# Reshaping a nanobody interface against a KTSC domain protein

The target is a KTSC domain-containing protein from Bacillaceae.

Target sequence: MAFDKEEKINENAAVLNEKIIYDGLEMKVIAVYNNSVAAEFLEFPVKGREADFPYSRTAVNHKNYKRTHEILEETN

Starting nanobody, numbered sequentially along the chain: EVQLVESGGGLVQPGRSLTLSCAASGFTSGMLTVGWYRQAPGKQRELVAAIVHDIKDYADSVKGRFTISRDNAKNSIYLQMNSLRPEDTALYYCAAQFDTITRNYWGQGTQVTVSS

The two are predicted to dock like this:
Amino acid sequence: MAFDKEEKINENAAVLNEKIIYDGLEMKVIAVYNNSVAAEFLEFPVKGREADFPYSRTAVNHKNYKRTHEILEETN
Amino acid sequence: EVQLVESGGGLVQPGRSLTLSCAASGFTSGMLTVGWYRQAPGKQRELVAAIVHDIKDYADSVKGRFTISRDNAKNSIYLQMNSLRPEDTALYYCAAQFDTITRNYWGQGTQVTVSS
């Protein structure tokens, strides 16, 4: 089934450098694995949630983020 | 329930080594992101080392002296601390995120004191 709403991504993995939304937070995909991505927060520290996200990078299961299909430029 | 329990802290002289361990329990899926953090009195908590999948990162102040590792079969996270300095004195916490849970879990901390 193709996506008919921008909010739901079934099991399609995001691609390298894609902007994704994880727990309402914008991230950039930095690596893609079978069951998850490694991603980096676009804004860090995550204000008001520092204990939940103490490091600028995290792994996110493919089922736990929404794809934007926007490819971001490589950071430095 | 998820539990993270640190051990291995203590009082050591400068130049010595310690290995910290963190045992994780109470989950059915693997740890996706693991790390060690520390907080000295009157200072902000800071990253020491983290693993995200196969990507390791270290604070500049510990590079070359500390090594993070993990043993997935034992659900354990380690921090090898070599060439310890008085500035490494702090309460050390492990933290982990699991693939079925979006929030980070913290241990209670283990004290490391480096002093003559």

All structures and binding effects described here come from computation rather than measurement.

## Round 1: Thr33Arg

Thr33Arg, in the nanobody's CDR1, is predicted to destabilize the complex greatly, so the starting design remains the incumbent, the best so far. The threonine hydrogen-bonds to target Thr58 and the backbone of target Ala59. The arginine variant cannot be placed reliably, which suggests that a long, charged side chain is a poor substitute for a short hydroxyl-bearing one beside this strand.

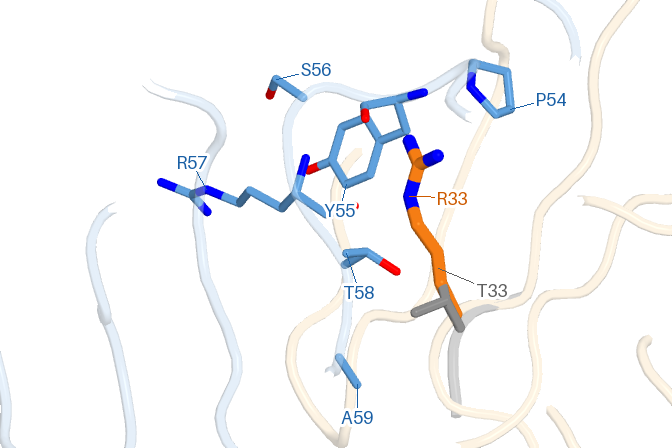
Thr33Arg laid onto the incumbent's pose near target Pro54 through Ala59, with the old side chain gray, the new one orange and target residues blue. In every panel, a dashed line is a polar contact in that particular model; only those that persist from model to model count as bonds in the text.

## Round 2: Val52Ala

With Val52Ala in CDR2, predicted binding is much weaker, and valine stays. It nestles among target Ala38, Tyr55, Arg57, Thr58 and Ala59. The variant has no dependable bound structure, but alanine probably leaves this hollow underfilled.

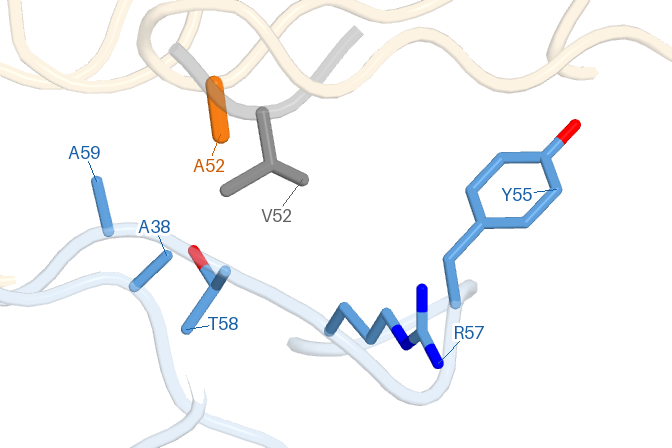
Val52Ala among target Ala38, Tyr55, Arg57, Thr58 and Ala59.

## Round 3: Val52Ala and His53Val

Combining Val52Ala with His53Val gives a far poorer predicted binder, which is discarded. The incumbent's His53 rests against target Tyr33 and hydrogen-bonds to target Ser36. The variant finds no convincing placement. Val52Ala is very damaging alone, so this shows only that valine at 53 does not rescue it.

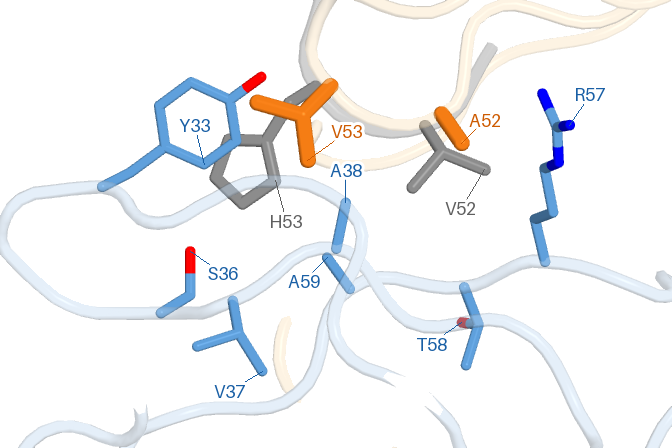
Val52Ala and His53Val near target Tyr33, Ser36, Ala38 and Ala59.

## Round 4: Leu32Val

Leu32Val in CDR1 leaves predicted binding essentially unchanged, and the incumbent keeps leucine. Either side chain lies against target Ala59, while nanobody Ile55 gains contact with target Ile30 in the variant. A smaller aliphatic group apparently serves about as well here.

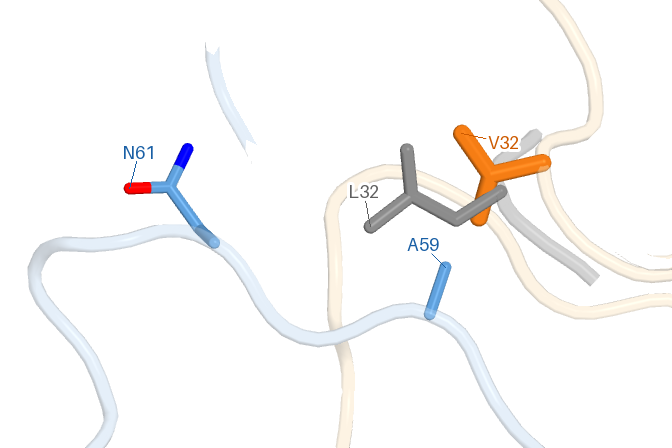
Leu32Val beside target Ala59 and Asn61.

## Round 5: Gln97Leu and Arg103Tyr

The CDR3 mutations Gln97Leu and Arg103Tyr are predicted to impair binding and are dropped. Glutamine hydrogen-bonds to target Tyr22 and Thr58, whereas leucine only grazes them. Tyrosine meets target Asp52 more closely than arginine does, but nanobody Asn104 loses its contact there. The missing hydrogen bonds are a plausible cause, though neither mutation is tested alone.

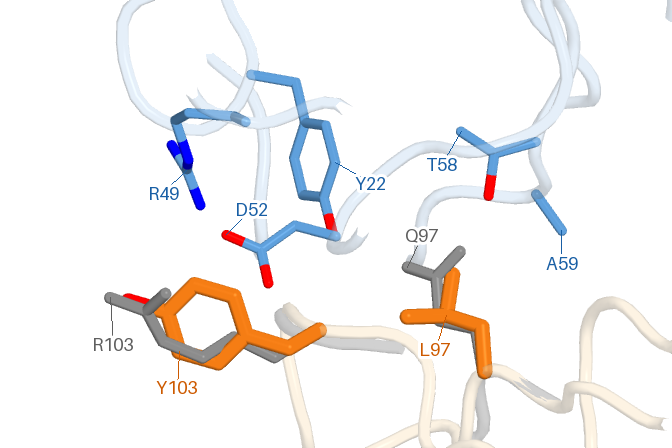
Gln97Leu and Arg103Tyr near target Tyr22, Asp52 and Thr58.

## Round 6: His53Trp

His53Trp makes predicted binding much weaker, and the incumbent stands. Histidine fits against target Tyr33 while bonding to target Ser36, but the tryptophan variant has no trustworthy docked arrangement. Its double ring may be too large for this space.

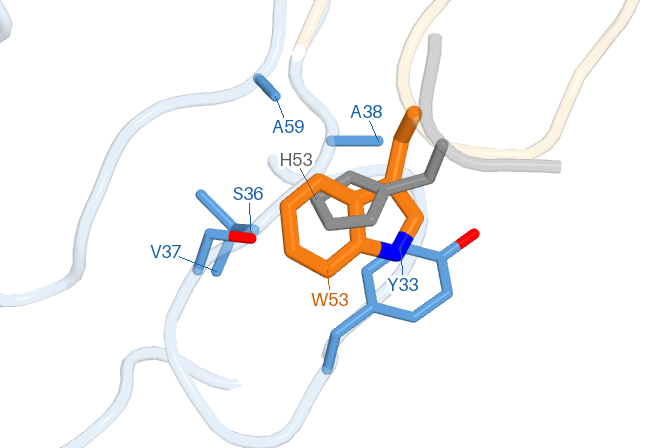
His53Trp laid onto the incumbent's pose near target Tyr33, Ser36 and Ala38.

## Round 7: Asp54Asn and Ile55Glu

Together, Asp54Asn and Ile55Glu in CDR2 are predicted to destabilize the complex severely, so neither is kept. Aspartate hydrogen-bonds to target Tyr33, and isoleucine brushes target Ile30, Tyr33, Ala38 and Arg57. The new contacts are uncertain. Neutralizing the aspartate could weaken its bond, and glutamate could bring charge into partly nonpolar surroundings.

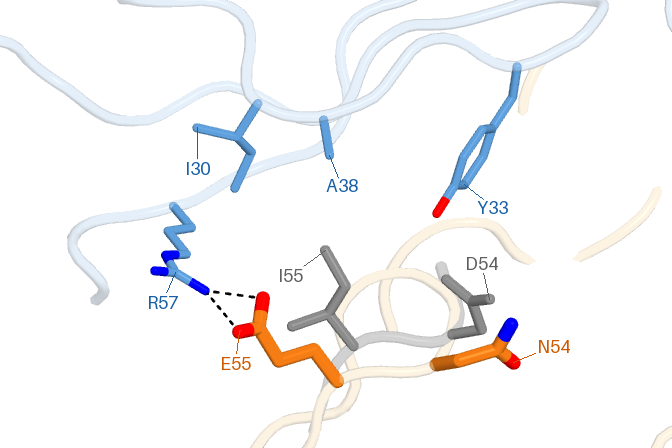
Asp54Asn and Ile55Glu with target Ile30, Tyr33, Ala38 and Arg57.

## Round 8: His53Asp and Asp57Glu

The variant carrying His53Asp and Asp57Glu is a far poorer predicted binder and is set aside. In the incumbent's CDR2, His53 engages target Tyr33 and Ser36, while Asp57 leans on and hydrogen-bonds to target Tyr55. No reliable complex emerges. A partly buried charge at 53 or an overlong acid at 57 could be responsible.

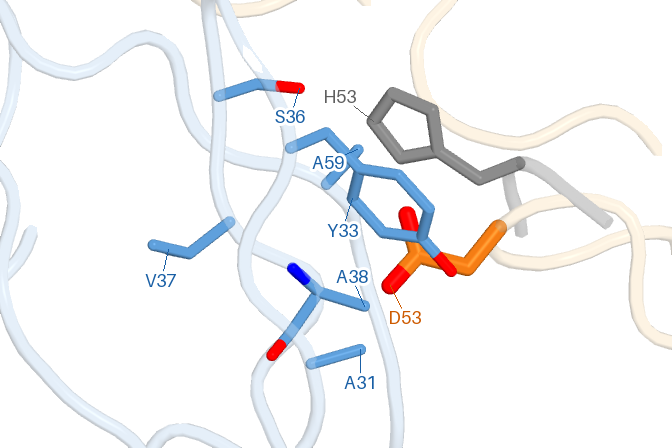
His53Asp laid onto the incumbent's pose near target Tyr33, Ser36 and Ala59.

## Round 9: Ile55Phe

Ile55Phe is predicted to impair binding sharply, leaving the incumbent in place. Isoleucine makes only glancing contact with target Ile30, Tyr33, Ala38 and Arg57, yet the phenylalanine variant cannot be positioned with confidence. Light contact apparently does not guarantee room for a rigid ring.

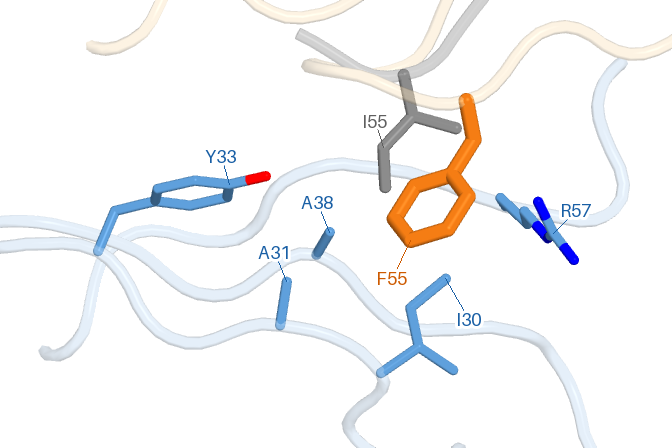
Ile55Phe near target Ile30, Tyr33, Ala38 and Arg57.

## Round 10: Gln97Glu and Thr102Pro

Together, Gln97Glu and Thr102Pro in CDR3 are predicted to stabilize the complex, and this variant becomes the incumbent. Glutamate keeps the hydrogen bond to target Thr58, loses the one to Tyr22 and meets target Tyr55. Proline gives up threonine's contact with target Tyr22 and finds no steady partner.

The nanobody also shifts. Its Thr33 trades a bond to target Thr58 for one to the backbone of target Arg57, and its Gly35 backbone bonds to target Tyr55. Proline may stiffen the loop, but the gain cannot be assigned to either mutation.

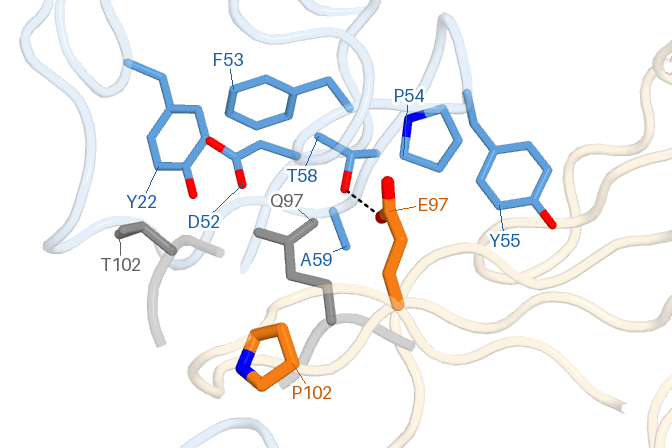
Gln97Glu and Thr102Pro with target Tyr22, Tyr55 and Thr58.

## Round 11: Gly35Leu and His53Phe

Predicted binding is weaker with Gly35Leu and His53Phe, so the round 10 design stays. In CDR1, leucine presses against target Tyr55, replacing glycine's backbone hydrogen bond. Phenylalanine touches target Tyr33, Ser36 and Ala59 but lacks histidine's bond to Ser36. The pose moves, and nanobody Thr33 and Tyr37 lose contact with target Tyr55. The added bulk may displace more than it contributes.

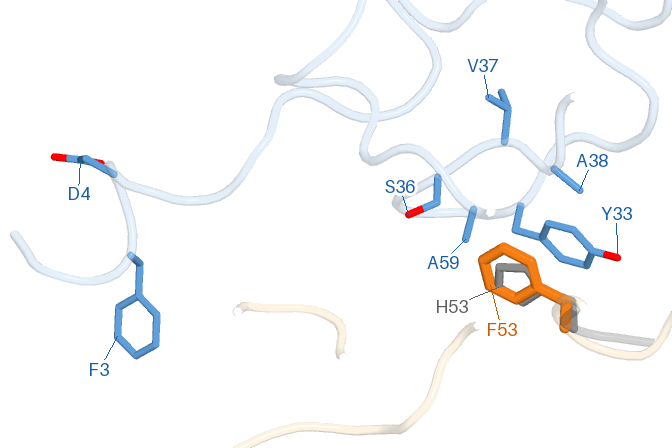
His53Phe near target Tyr33, Ser36, Ala38 and Ala59.

## Round 12: Val34Asn and Arg103Glu

Val34Asn with Arg103Glu is predicted to destabilize the complex greatly and is rejected. The incumbent's Val34 only skims target Tyr55, but its Arg103 now lies against target Phe53 and hydrogen-bonds to target Thr58 and the Asp52 backbone. The variant's placement is unresolved. Glutamate might be repelled by that aspartate, or asparagine might disturb CDR1.

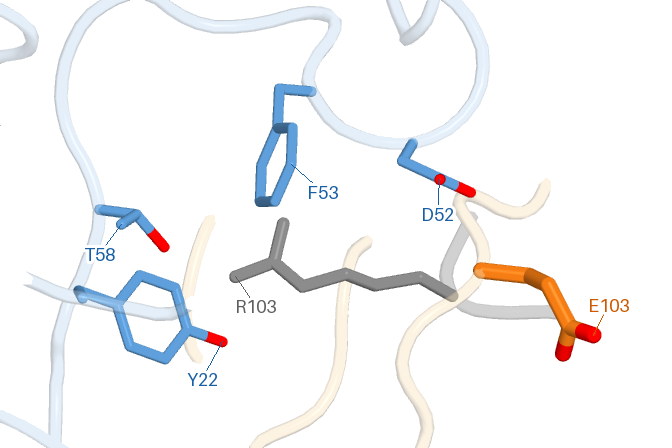
Arg103Glu laid onto the incumbent's pose near target Tyr22, Asp52, Phe53 and Thr58.

## Round 13: Asp54Val

Asp54Val yields a much poorer predicted binder, and aspartate is retained. Its hydrogen bond to target Tyr33 gives way to a faint touch from valine, whose side chain cannot accept one. Contacts also change around nanobody Arg103, but this single mutation suggests that target Tyr33 needs a polar partner here.

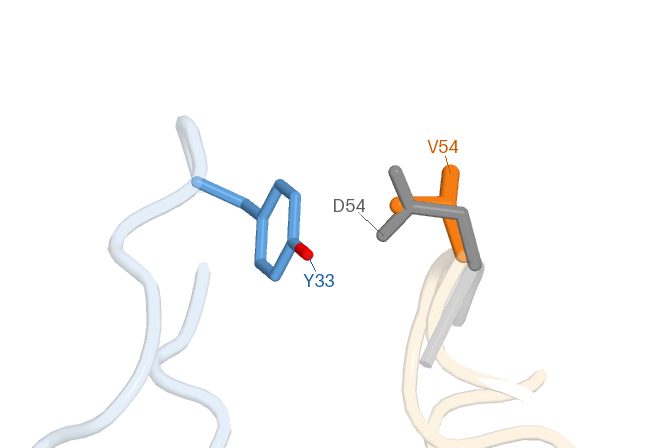
Asp54Val beside target Tyr33.

## Round 14: His53Ile and Ile55Met

The CDR2 mutations His53Ile and Ile55Met are predicted to improve binding, and both enter the incumbent. Isoleucine at 53 forfeits the bond to target Ser36 but fits against target Tyr33, Ala38 and Ala59. Methionine keeps contact with target Ile30 while releasing Arg57. Elsewhere, nanobody Thr33 bonds to the target's Ala59 backbone, and nanobody Tyr37 returns to target Pro54. Nonaromatic hydrophobic side chains seem to suit this patch, although their separate contributions are unknown.

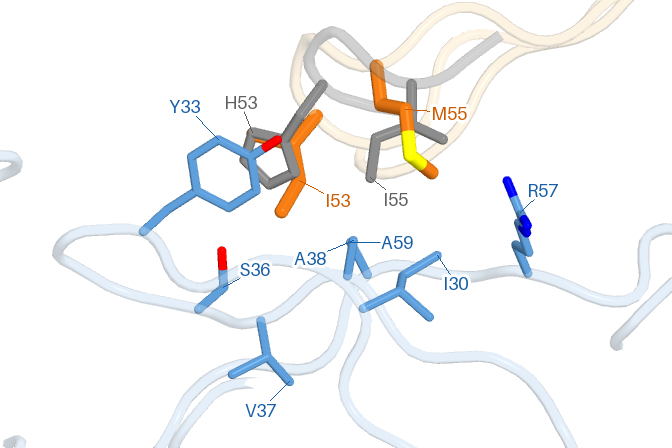
His53Ile and Ile55Met with target Ile30, Tyr33, Ala38 and Ala59.

## Round 15: Thr100Gly

With Thr100Gly in CDR3, predicted binding is much stronger, and the mutation is carried forward. Threonine has no lasting target contact and glycine merely grazes target Asn64, so direct contacts explain little.

Elsewhere, nanobody Glu97 gains a bond to target Tyr22 and nanobody Leu32 settles against target Ala59, while the salt bridge from nanobody Asp57 to target Arg57 disappears. Glycine permits backbone angles that threonine disfavors, which may let the loop seat better.

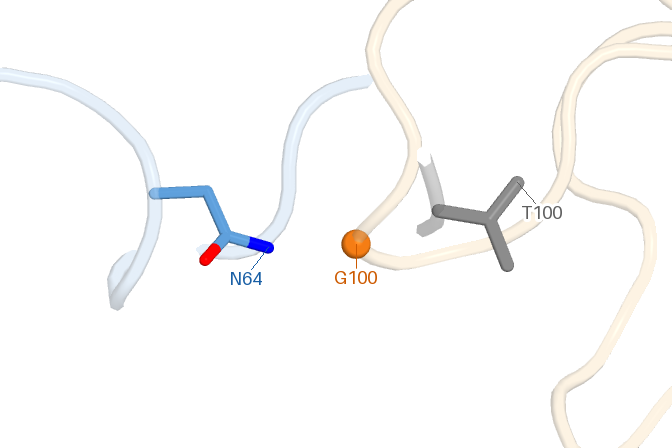
Thr100Gly near target Asn64, with the previous nanobody laid onto the new pose.

## Round 16: Ile101Val and Asn104Ala

Ile101Val and Asn104Ala, both in CDR3, are predicted to impair binding severely and are not adopted. Either residue at 101 only brushes target Tyr22. Alanine preserves the backbone pairing with target Asp52 and the contact with target Pro54, but loses asparagine's side-chain bond to the Asp52 backbone. Nanobody Asp57 also lets go of target Tyr55. These losses may explain the decline, though an effect of valine cannot be excluded.

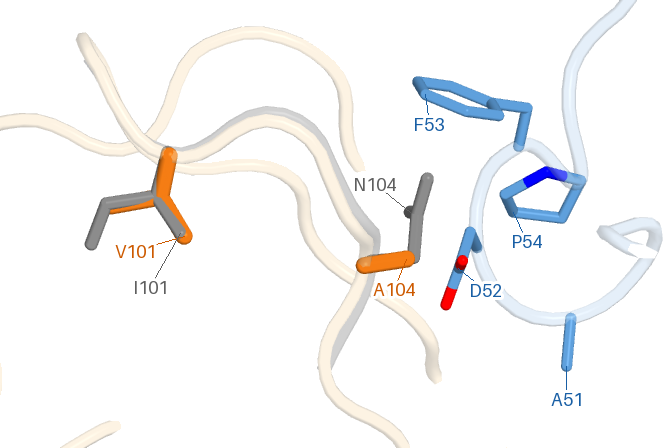
Ile101Val and Asn104Ala with target Ala51 through Pro54.

## Round 17: Glu97Gln and Arg103Asn

Glu97Gln with Arg103Asn produces a poorer predicted binder, so the incumbent holds. Glutamine retains the hydrogen bonds to target Tyr22 and Thr58, with less packing against the latter. Asparagine, like arginine, touches target Asp52, but the nanobody's Pro102 backbone loses its bond to target Arg49. Removing both charges may weaken electrostatic complementarity even though most contacts survive.

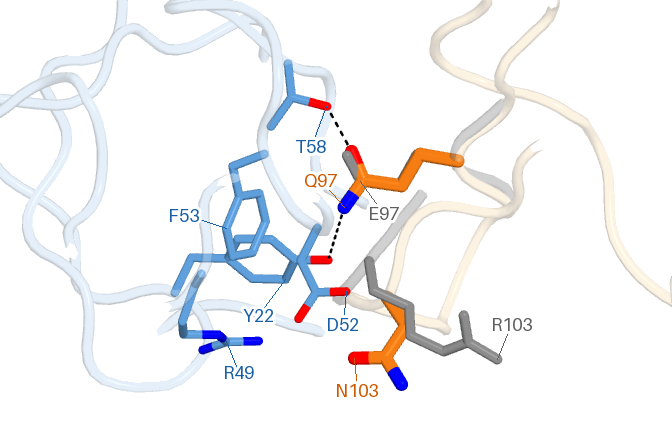
Glu97Gln and Arg103Asn near target Tyr22, Arg49, Asp52 and Thr58.

## Round 18: Thr33Leu and Pro102Asn

Predicted binding is far weaker with Thr33Leu and Pro102Asn, and both are discarded. Threonine bonds to target Thr58 and the Ala59 backbone. Proline rests on target Tyr22 and Asp23, with its backbone bonded to target Arg49. The variant has no credible bound geometry, possibly because it loses the threonine hydroxyl, proline's restraint on the loop, or both.

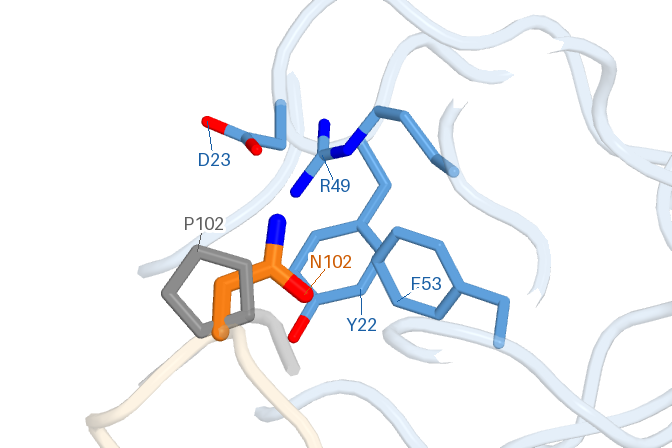
Pro102Asn laid onto the incumbent's pose near target Tyr22, Asp23, Arg49 and Phe53.

## What this target asks of a binder

The best design overall comes from round 15. It carries His53Ile, Ile55Met, Gln97Glu, Thr100Gly and Thr102Pro, has a confidently modelled interface, and is a far better predicted binder than the start.

Final sequence: EVQLVESGGGLVQPGRSLTLSCAASGFTSGMLTVGWYRQAPGKQRELVAAIVIDMKDYADSVKGRFTISRDNAKNSIYLQMNSLRPEDTALYYCAAEFDGIPRNYWGQGTQVTVSS

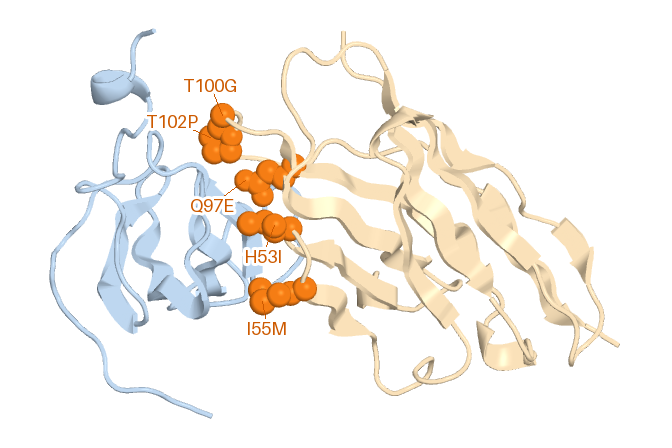
The whole final complex, with the target pale blue, the nanobody pale orange and side chains that differ from the start as orange spheres.

Along the target's Arg57 to Ala59 strand, the predictions favor a small hydrogen-bonding threonine at nanobody position 33 and a space-filling valine at 52, while 32 accepts leucine or valine. They favor isoleucine at 53 paired with methionine at 55 against the patch around target Ile30, Tyr33 and Ala38. Aspartates at 54 and 57 supply hydrogen bonds to target Tyr33 and Tyr55.

In CDR3, the favored combination has Glu97 bonding to target Tyr22 and Thr58, Arg103 and Asn104 engaging target Asp52, and Gly100 and Pro102 probably shaping the loop. Only the glycine's benefit is shown in isolation. Nanobody framework residues Tyr37, Leu47 and Trp106 cover target Pro54 and Tyr55, although they are never varied.

The predictions argue against arginine at 33, alanine at 52, tryptophan at 53, valine at 54 and phenylalanine at 55. Paired mutations also caution, less conclusively, against acids at 53 or 55, replacing Arg103, and removing the polar side chains at 97 or 104.